# Fitting a minibinder to a helix of a Streptomyces recombinase-type protein

A helix that mixes leucine, valine and alanine with arginine and glutamate poses a double problem: a partner must cover apolar surface while accommodating the charges beside it. Here that helix belongs to a resolvase/invertase-type recombinase catalytic domain-containing protein from an unclassified Streptomyces.

Target sequence, possibly a single domain: MSEQVRAAVFVKGNTPDAALASRAQCEAWAAERGYEVVECYESAGRMDVLLDVMNDIALRRFDVLVAAKTTEFGRQARPVQALVDRANRFGVVVSLVGAAEDLTSPSGHLVLALRTAEDEAIEAREEW

Starting minibinder, 64 residues: MSEFIEEAKEIIRKKLKKYKKAKKKGLTPDELIYVFMPEKFKKILKENSPELLEFFEEVEKELQ

A model of the two together, with the target as the first chain:
Amino acid sequence: MSEQVRAAVFVKGNTPDAALASRAQCEAWAAERGYEVVECYESAGRMDVLLDVMNDIALRRFDVLVAAKTTEFGRQARPVQALVDRANRFGVVVSLVGAAEDLTSPSGHLVLALRTAEDEAIEAREEW
Amino acid sequence: MSEFIEEAKEIIRKKLKKYKKAKKKGLTPDELIYVFMPEKFKKILKENSPELLEFFEEVEKELQ
């Protein structure tokens, strides 16, 4: 009587080939777990797509967000930290293909916090 | 073993190696604090993983 887990796939997809490869990895990973893929986001690095995802998280349009790796969400750690914080707030899991732990886990969140702090230190150095 | 914990350890090692290099280049203690913000980093570790804070402090000692 359990309902099927609904997944969304997030792909940066700088080129059509990269998008296809990343999407295929995410869909195969989801299929192995019996997830239903209900949405695919293809950002091409655009922030507006990430904001759409954050809105859809609040609406619980899916239970799991899957990406091939953290950098699919962006180069800067702070927006990814915000995504993970929002996912945790609404009970959505953010998973990475092949990773034993979800990005929303305490250890994944810790790494994002450390990277954000390091990005801020680098930015401060650039003022010198 | 946790991939994220190993990634955190690598972030710590890289940061402290850069800190040591900057110290050897003659940055003053105040400049090192401003440039590297080590206390904010240690606060994150203390609040989230005492084990990683211990690791940070061990690496600090090794790079003296």

All structures are computed, and each outcome is a model's judgement of the interface rather than a measurement. The binder's first two helices lie against the target, mainly along target residues 101 to 128. Each step changes the incumbent, the best binder so far.

## Ser2His and Glu7Tyr

Binder Ser2, in a loop, hydrogen-bonds to target Glu101, while Glu7, in the first helix, touches target Val111 and forms a salt bridge with Arg115. Changing them to histidine and tyrosine brings a large predicted loss. The variant cannot be placed reliably, perhaps because both polar links are disturbed.

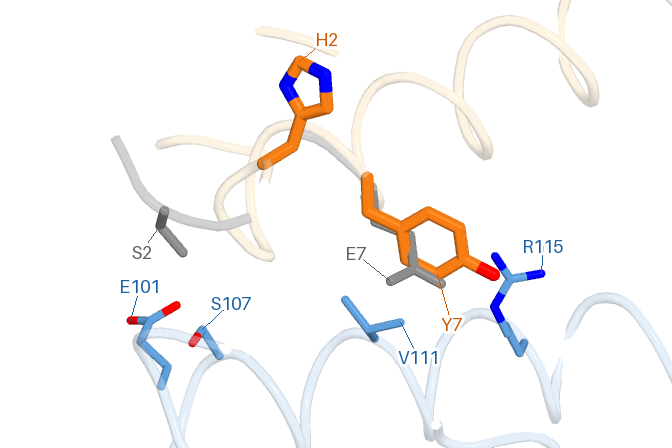
Glu7Tyr and Ser2His are overlaid on the earlier pose, with old side chains gray, new ones orange, and target Glu101, Ser107, Val111 and Arg115 blue. In every panel, a dashed line is a polar contact in that particular model; the text counts only contacts that most of the models share.

## Ile33Val and Asn48Glu

In the binder's second helix, Ile33 has no persistent target contact and Asn48 rests on target Leu110. With valine and glutamate there, the design ranks better and becomes the incumbent. Glu48 keeps the Leu110 contact and hydrogen-bonds to target His109, while Val33 grazes Ala121. The new bond may help, but neither change is tested alone, and other contacts shift: binder Lys15 loses its salt bridge to target Glu118.

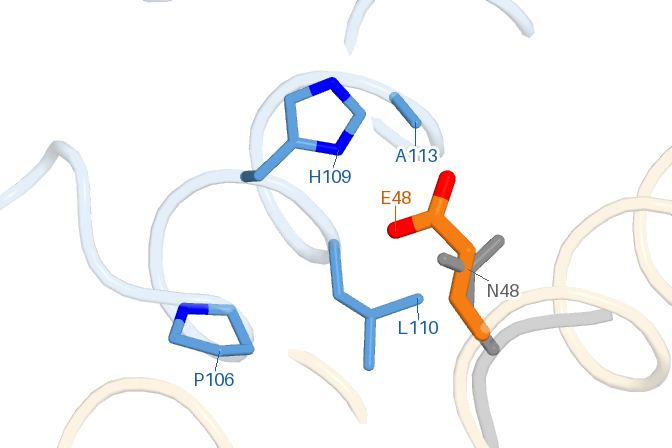
Asn48Glu is shown with target Pro106, His109, Leu110 and Ala113.

## Glu31Gln and Ile44Phe

This step neutralizes binder Glu31, which has no regular partner on the target, and enlarges Ile44, which lies against target Ala113 and Leu114. The predicted effect is strongly negative. No dependable arrangement emerges, possibly because a ring is too bulky so close to the target helix, although Glu31Gln may contribute.

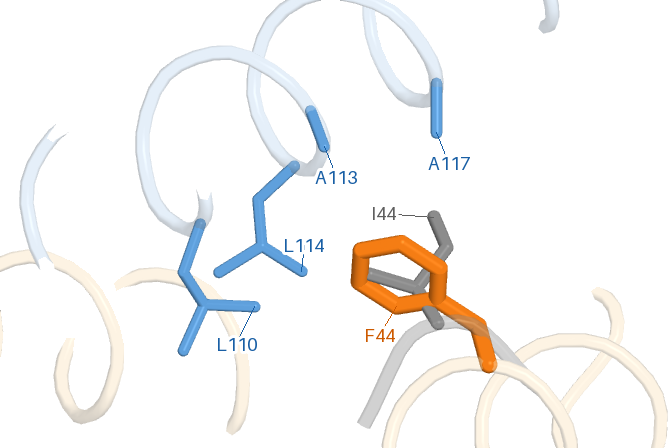
Ile44Phe appears beside target Leu110, Ala113, Leu114 and Ala117.

## Ile11Trp and Lys40Phe

Aromatic residues replace binder Ile11, which leans on target Arg115, and Lys40, which touches Ala117 and pairs with Glu120. The variant ranks far worse, and its position is uncertain. Phenylalanine cannot keep the salt bridge and tryptophan may crowd the interface; either could be responsible.

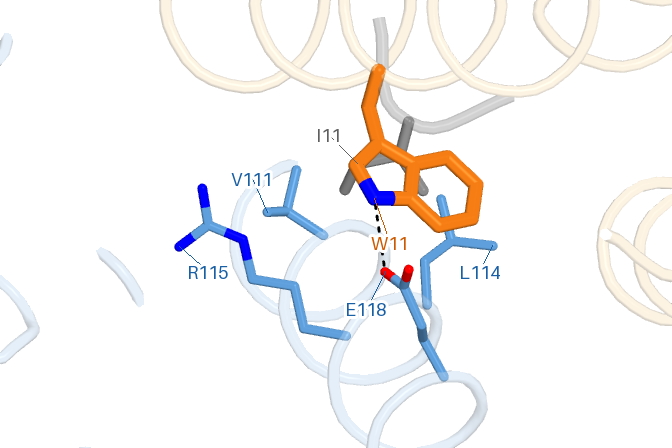
Ile11Trp is drawn with target Val111, Leu114, Arg115 and Glu118.

## Phe4Leu

Binder Phe4 sits where a target loop meets the helix, touching Glu101, Leu103, Ser107, Gly108 and Val111. Leucine here is predicted to weaken binding greatly. It still reaches Glu101, Ser107 and Val111 but loses Leu103 and Gly108, suggesting that the longer, flat ring fills this corner in a way that hydrophobicity alone cannot replace.

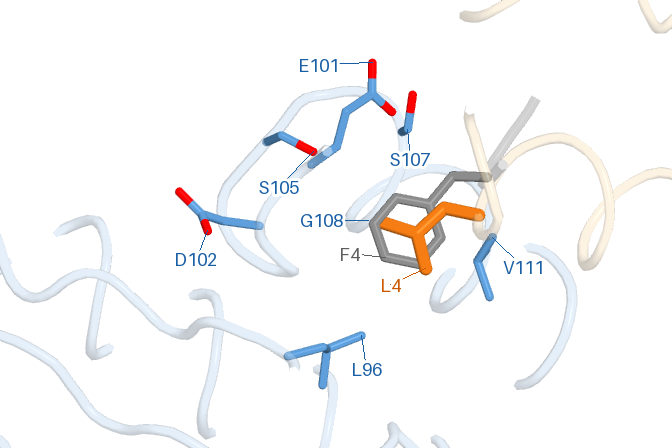
Phe4Leu is shown among target residues including Glu101, Ser107, Gly108 and Val111.

## Ala8Ser and Met37Phe

Binder Ala8 lightly brushes target Leu110, Val111 and Leu114, and Met37 rests on Ala121. Serine and phenylalanine together give a large predicted loss, with no trustworthy geometry to inspect. A hydroxyl may be costly to bury in apolar surroundings, and a rigid ring may fit less easily than flexible methionine.

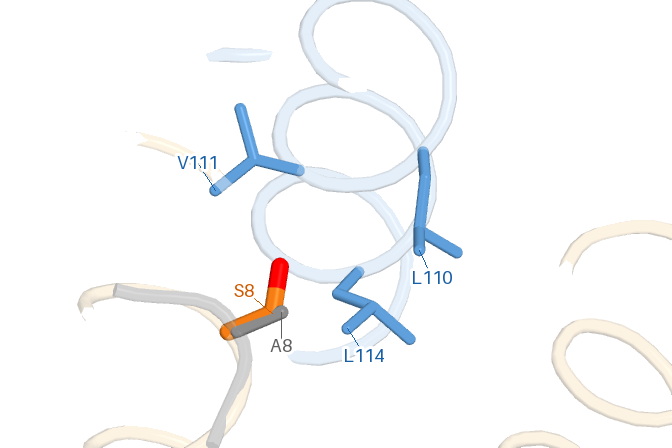
Ala8Ser appears with target Leu110, Val111 and Leu114.

## Phe4Lys

Lysine replaces the binder ring that lies against target Leu103, Gly108 and their neighbours, including the acidic Glu101. The design ranks far worse. It has no reliable placement, and any attraction to Glu101 probably fails to repay the loss of the ring's packing.

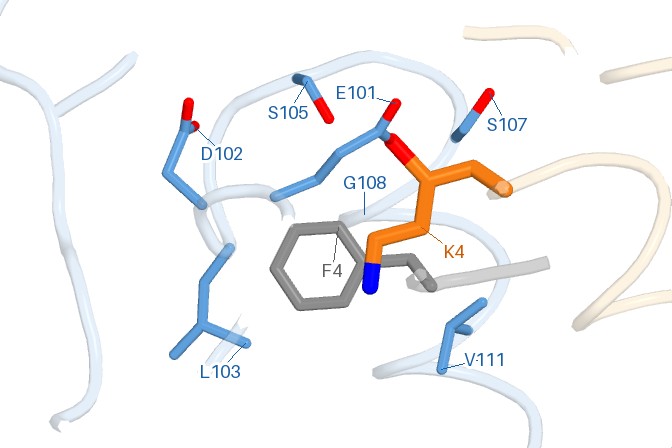
Phe4Lys is drawn near target Glu101, Leu103, Ser107, Gly108 and Val111.

## Asp30Glu and Leu32Lys

Neither Asp30 nor Leu32, both in the binder's second helix, consistently touches the target. Changing them to glutamate and lysine yields a predicted gain, and both are carried forward. The new residues also lack persistent contacts. Binder Lys15 regains its salt bridge with target Glu118, while binder Tyr34 and Lys40 lose some packing, so the contacts offer no clear explanation.

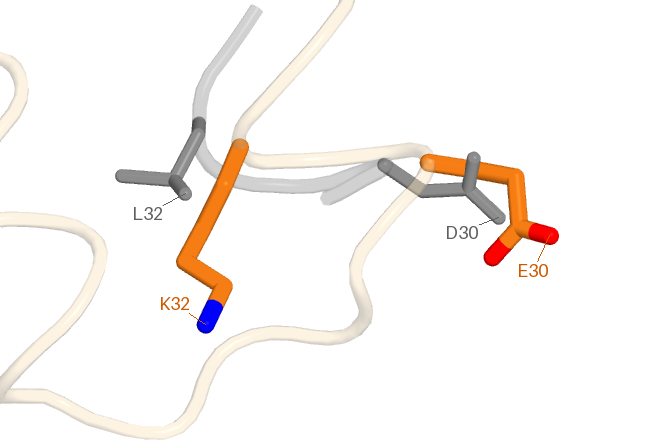
Leu32Lys and Asp30Glu are shown, with no target residue near enough to draw.

## Glu7Lys and Lys18Glu

This step reverses two charges in the binder's first helix, where Glu7 pairs with target Arg115 and Lys18 now pairs with target Glu118. The predicted effect is sharply negative. The model cannot settle on a complex, plausibly because each reversal sets like charges together where a salt bridge stood.

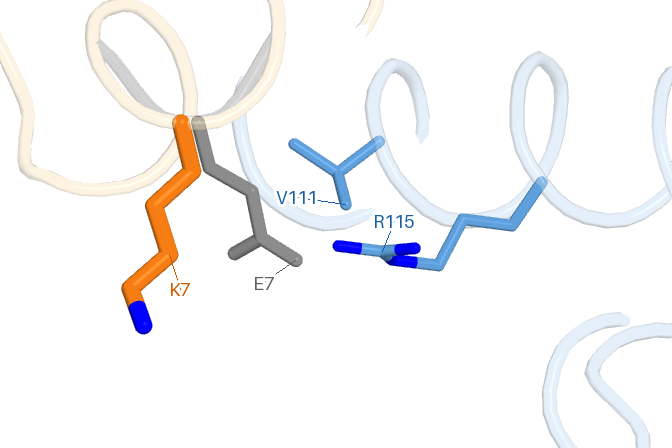
Glu7Lys is overlaid on the earlier pose beside target Val111 and Arg115.

## Phe41Leu

Binder Phe41, in the second helix, covers target Leu114 and Ala117. Substituting leucine produces a large predicted loss and leaves the binder's position unresolved. In this particular sequence, the smaller side chain may leave the middle of the interface with too little support.

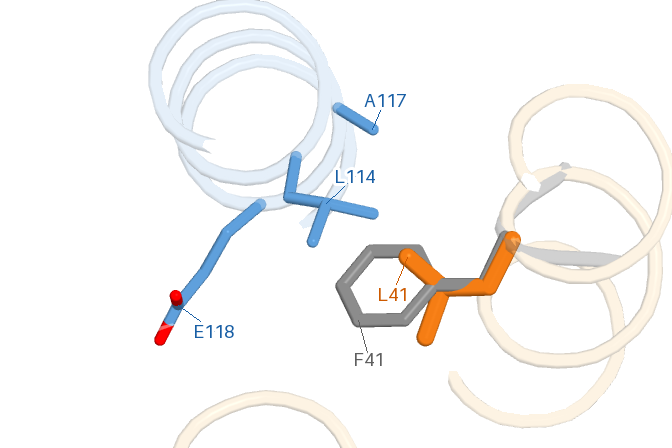
Phe41Leu appears with target Leu114, Ala117 and Glu118.

## Phe4Tyr and Phe36Leu

Binder Phe4, in the corner by target Leu103 and Gly108, gains a hydroxyl, while Phe36, which only skims target Arg125, becomes leucine. The pair is predicted to weaken binding substantially. Tyr4 touches the same residues as phenylalanine, and Leu36 makes no lasting contact. These contacts explain little; burial of the hydroxyl or loss of the ring at position 36 could be the cost.

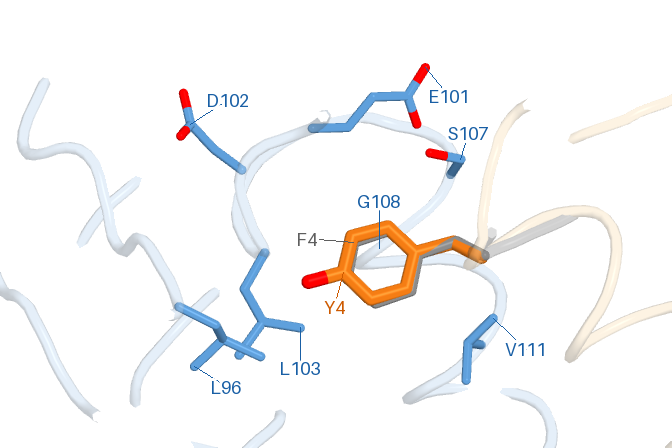
Phe4Tyr is shown near target Leu96, Glu101, Leu103, Ser107, Gly108 and Val111.

## Pro38Leu

Pro38 lies within the binder's second helix and has no stable contact with the target. Leucine in its place is predicted to strengthen binding, giving a new incumbent. Leu38 also stays off the interface, but binder Val33 now meets target Trp128, and binder Phe36 settles against Ala121 and Ala124. Proline lacks the backbone hydrogen used in helical hydrogen bonds, so removing it may let the helix present nearby side chains better.

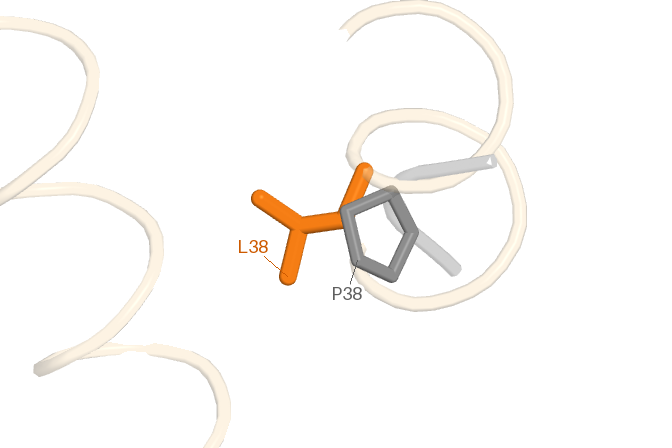
Pro38Leu is shown, with no target residue close enough to include.

## Phe41Tyr

This change adds a hydroxyl to the binder ring covering target Leu114 and Ala117. The predicted effect is neutral, and the incumbent keeps phenylalanine. Tyr41 retains both contacts, which suggests that there is room for the hydroxyl but little to gain from it.

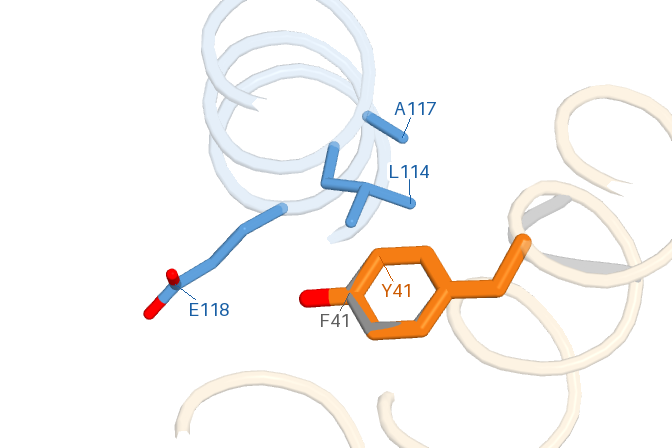
Phe41Tyr is drawn with target Leu114, Ala117 and Glu118.

## Phe41Asn and Leu45Met

Asparagine replaces binder Phe41 over target Leu114 and Ala117, and methionine replaces Leu45, which just reaches Leu110 and Leu114. The result ranks far worse and has no convincing docked arrangement. A small polar residue probably suits this apolar patch poorly, though the methionine's share is unknown.

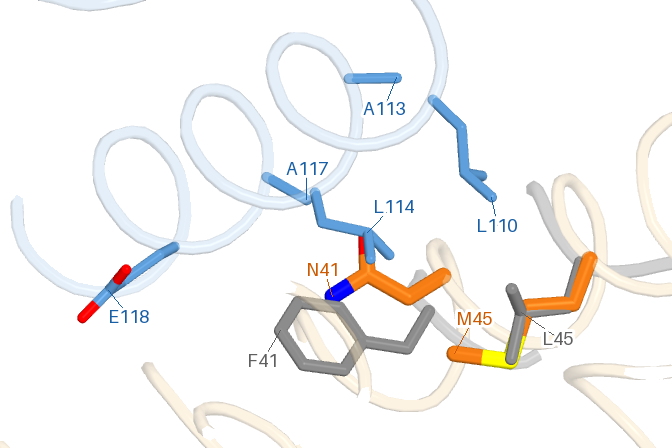
Phe41Asn and Leu45Met are overlaid on the earlier pose with target Leu110, Ala113, Leu114, Ala117 and Glu118.

## Lys15Arg and Phe41Leu

Binder Lys15, salt-bridged to target Glu118, becomes arginine, while Phe41, on Leu114 and Ala117, again becomes leucine. The ranking is essentially unchanged, so the incumbent stays. Arg15 preserves the bridge and Leu41 touches only Leu114, but binder Ile11 and Leu45 now also press on that target leucine. Their packing may compensate for the missing ring. Both Lys15Arg and Pro38Leu distinguish this variant from the earlier Phe41Leu design, so the tolerance cannot be assigned to either.

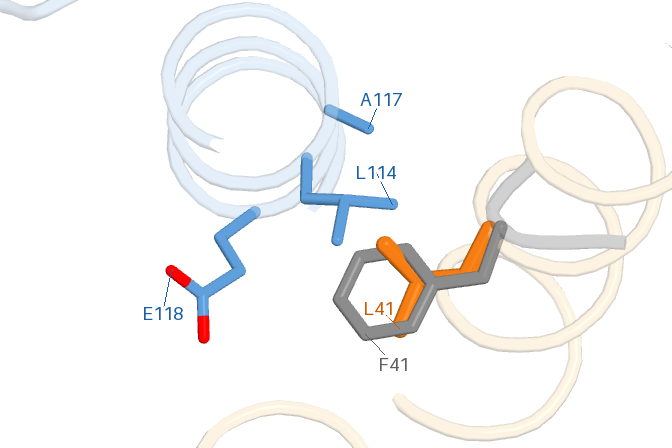
Phe41Leu is shown beside target Leu114, Ala117 and Glu118.

## Phe4Asn and Leu45Phe

The binder loses its ring at Phe4, beside target Leu103 and Gly108, and gains one at Leu45, on the fringe of Leu110 and Leu114. A large predicted loss follows. Asn4 forms a backbone hydrogen bond with target Glu101 and a hydrogen bond with Ser107 but gives up Leu103 and Gly108, while Phe45 lies against Leu114. The new interactions apparently do not replace the packing of Phe4, although Phe45 could carry its own cost.

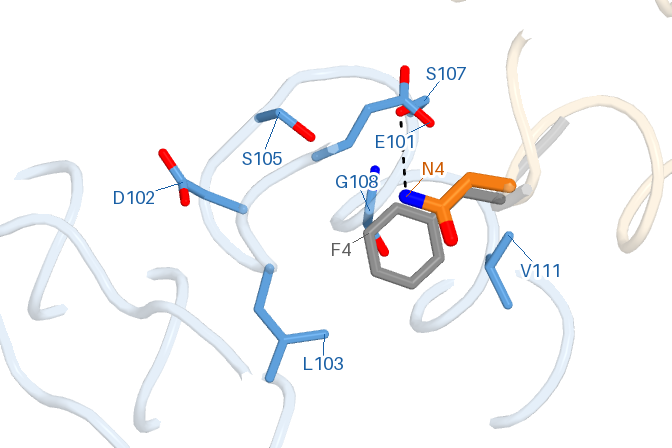
Phe4Asn appears near target Glu101, Leu103, Ser107, Gly108 and Val111.

## The resulting design and the target's preferences

The best design carries Asp30Glu, Leu32Lys, Ile33Val, Pro38Leu and Asn48Glu. It ranks far better than the start, and its interface is predicted with confidence.

Final sequence: MSEFIEEAKEIIRKKLKKYKKAKKKGLTPEEKVYVFMLEKFKKILKEESPELLEFFEEVEKELQ

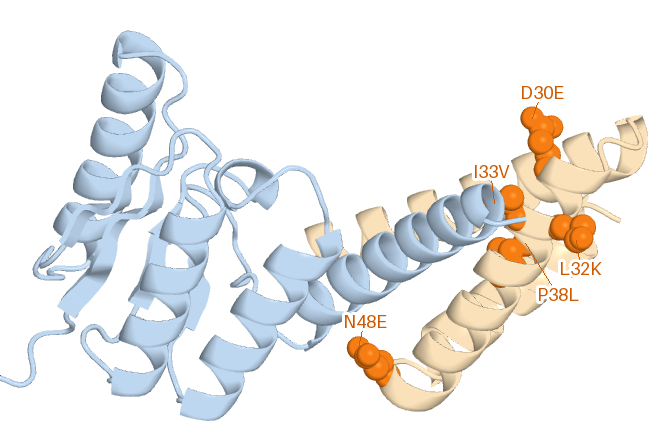
The final complex shows the target in pale blue and the binder in pale orange, with side chains that differ from the start as orange spheres.

The predictions favor phenylalanine at binder position 4, against target Leu103, Gly108 and Val111; every variant that replaces it ranks far worse. Over target Leu114 and Ala117, position 41 accepts phenylalanine or tyrosine, and leucine only in some contexts. Non-aromatic apolar residues appear to suit positions 11, 37 and 44, although the evidence against rings there comes only from paired changes.

Around this core, the predictions favor complementary polar partners: binder Glu7 for target Arg115, a basic residue at 15 for Glu118, Lys40 for Glu120, Ser2 for Glu101 and Glu48 for His109. They also favor leucine over proline at position 38, with binder Val33 and Phe36 covering the target from Ala121 to Trp128. They argue against reversing paired charges, crowding the target helix with new rings, or trading the existing aromatic anchors for small polar side chains.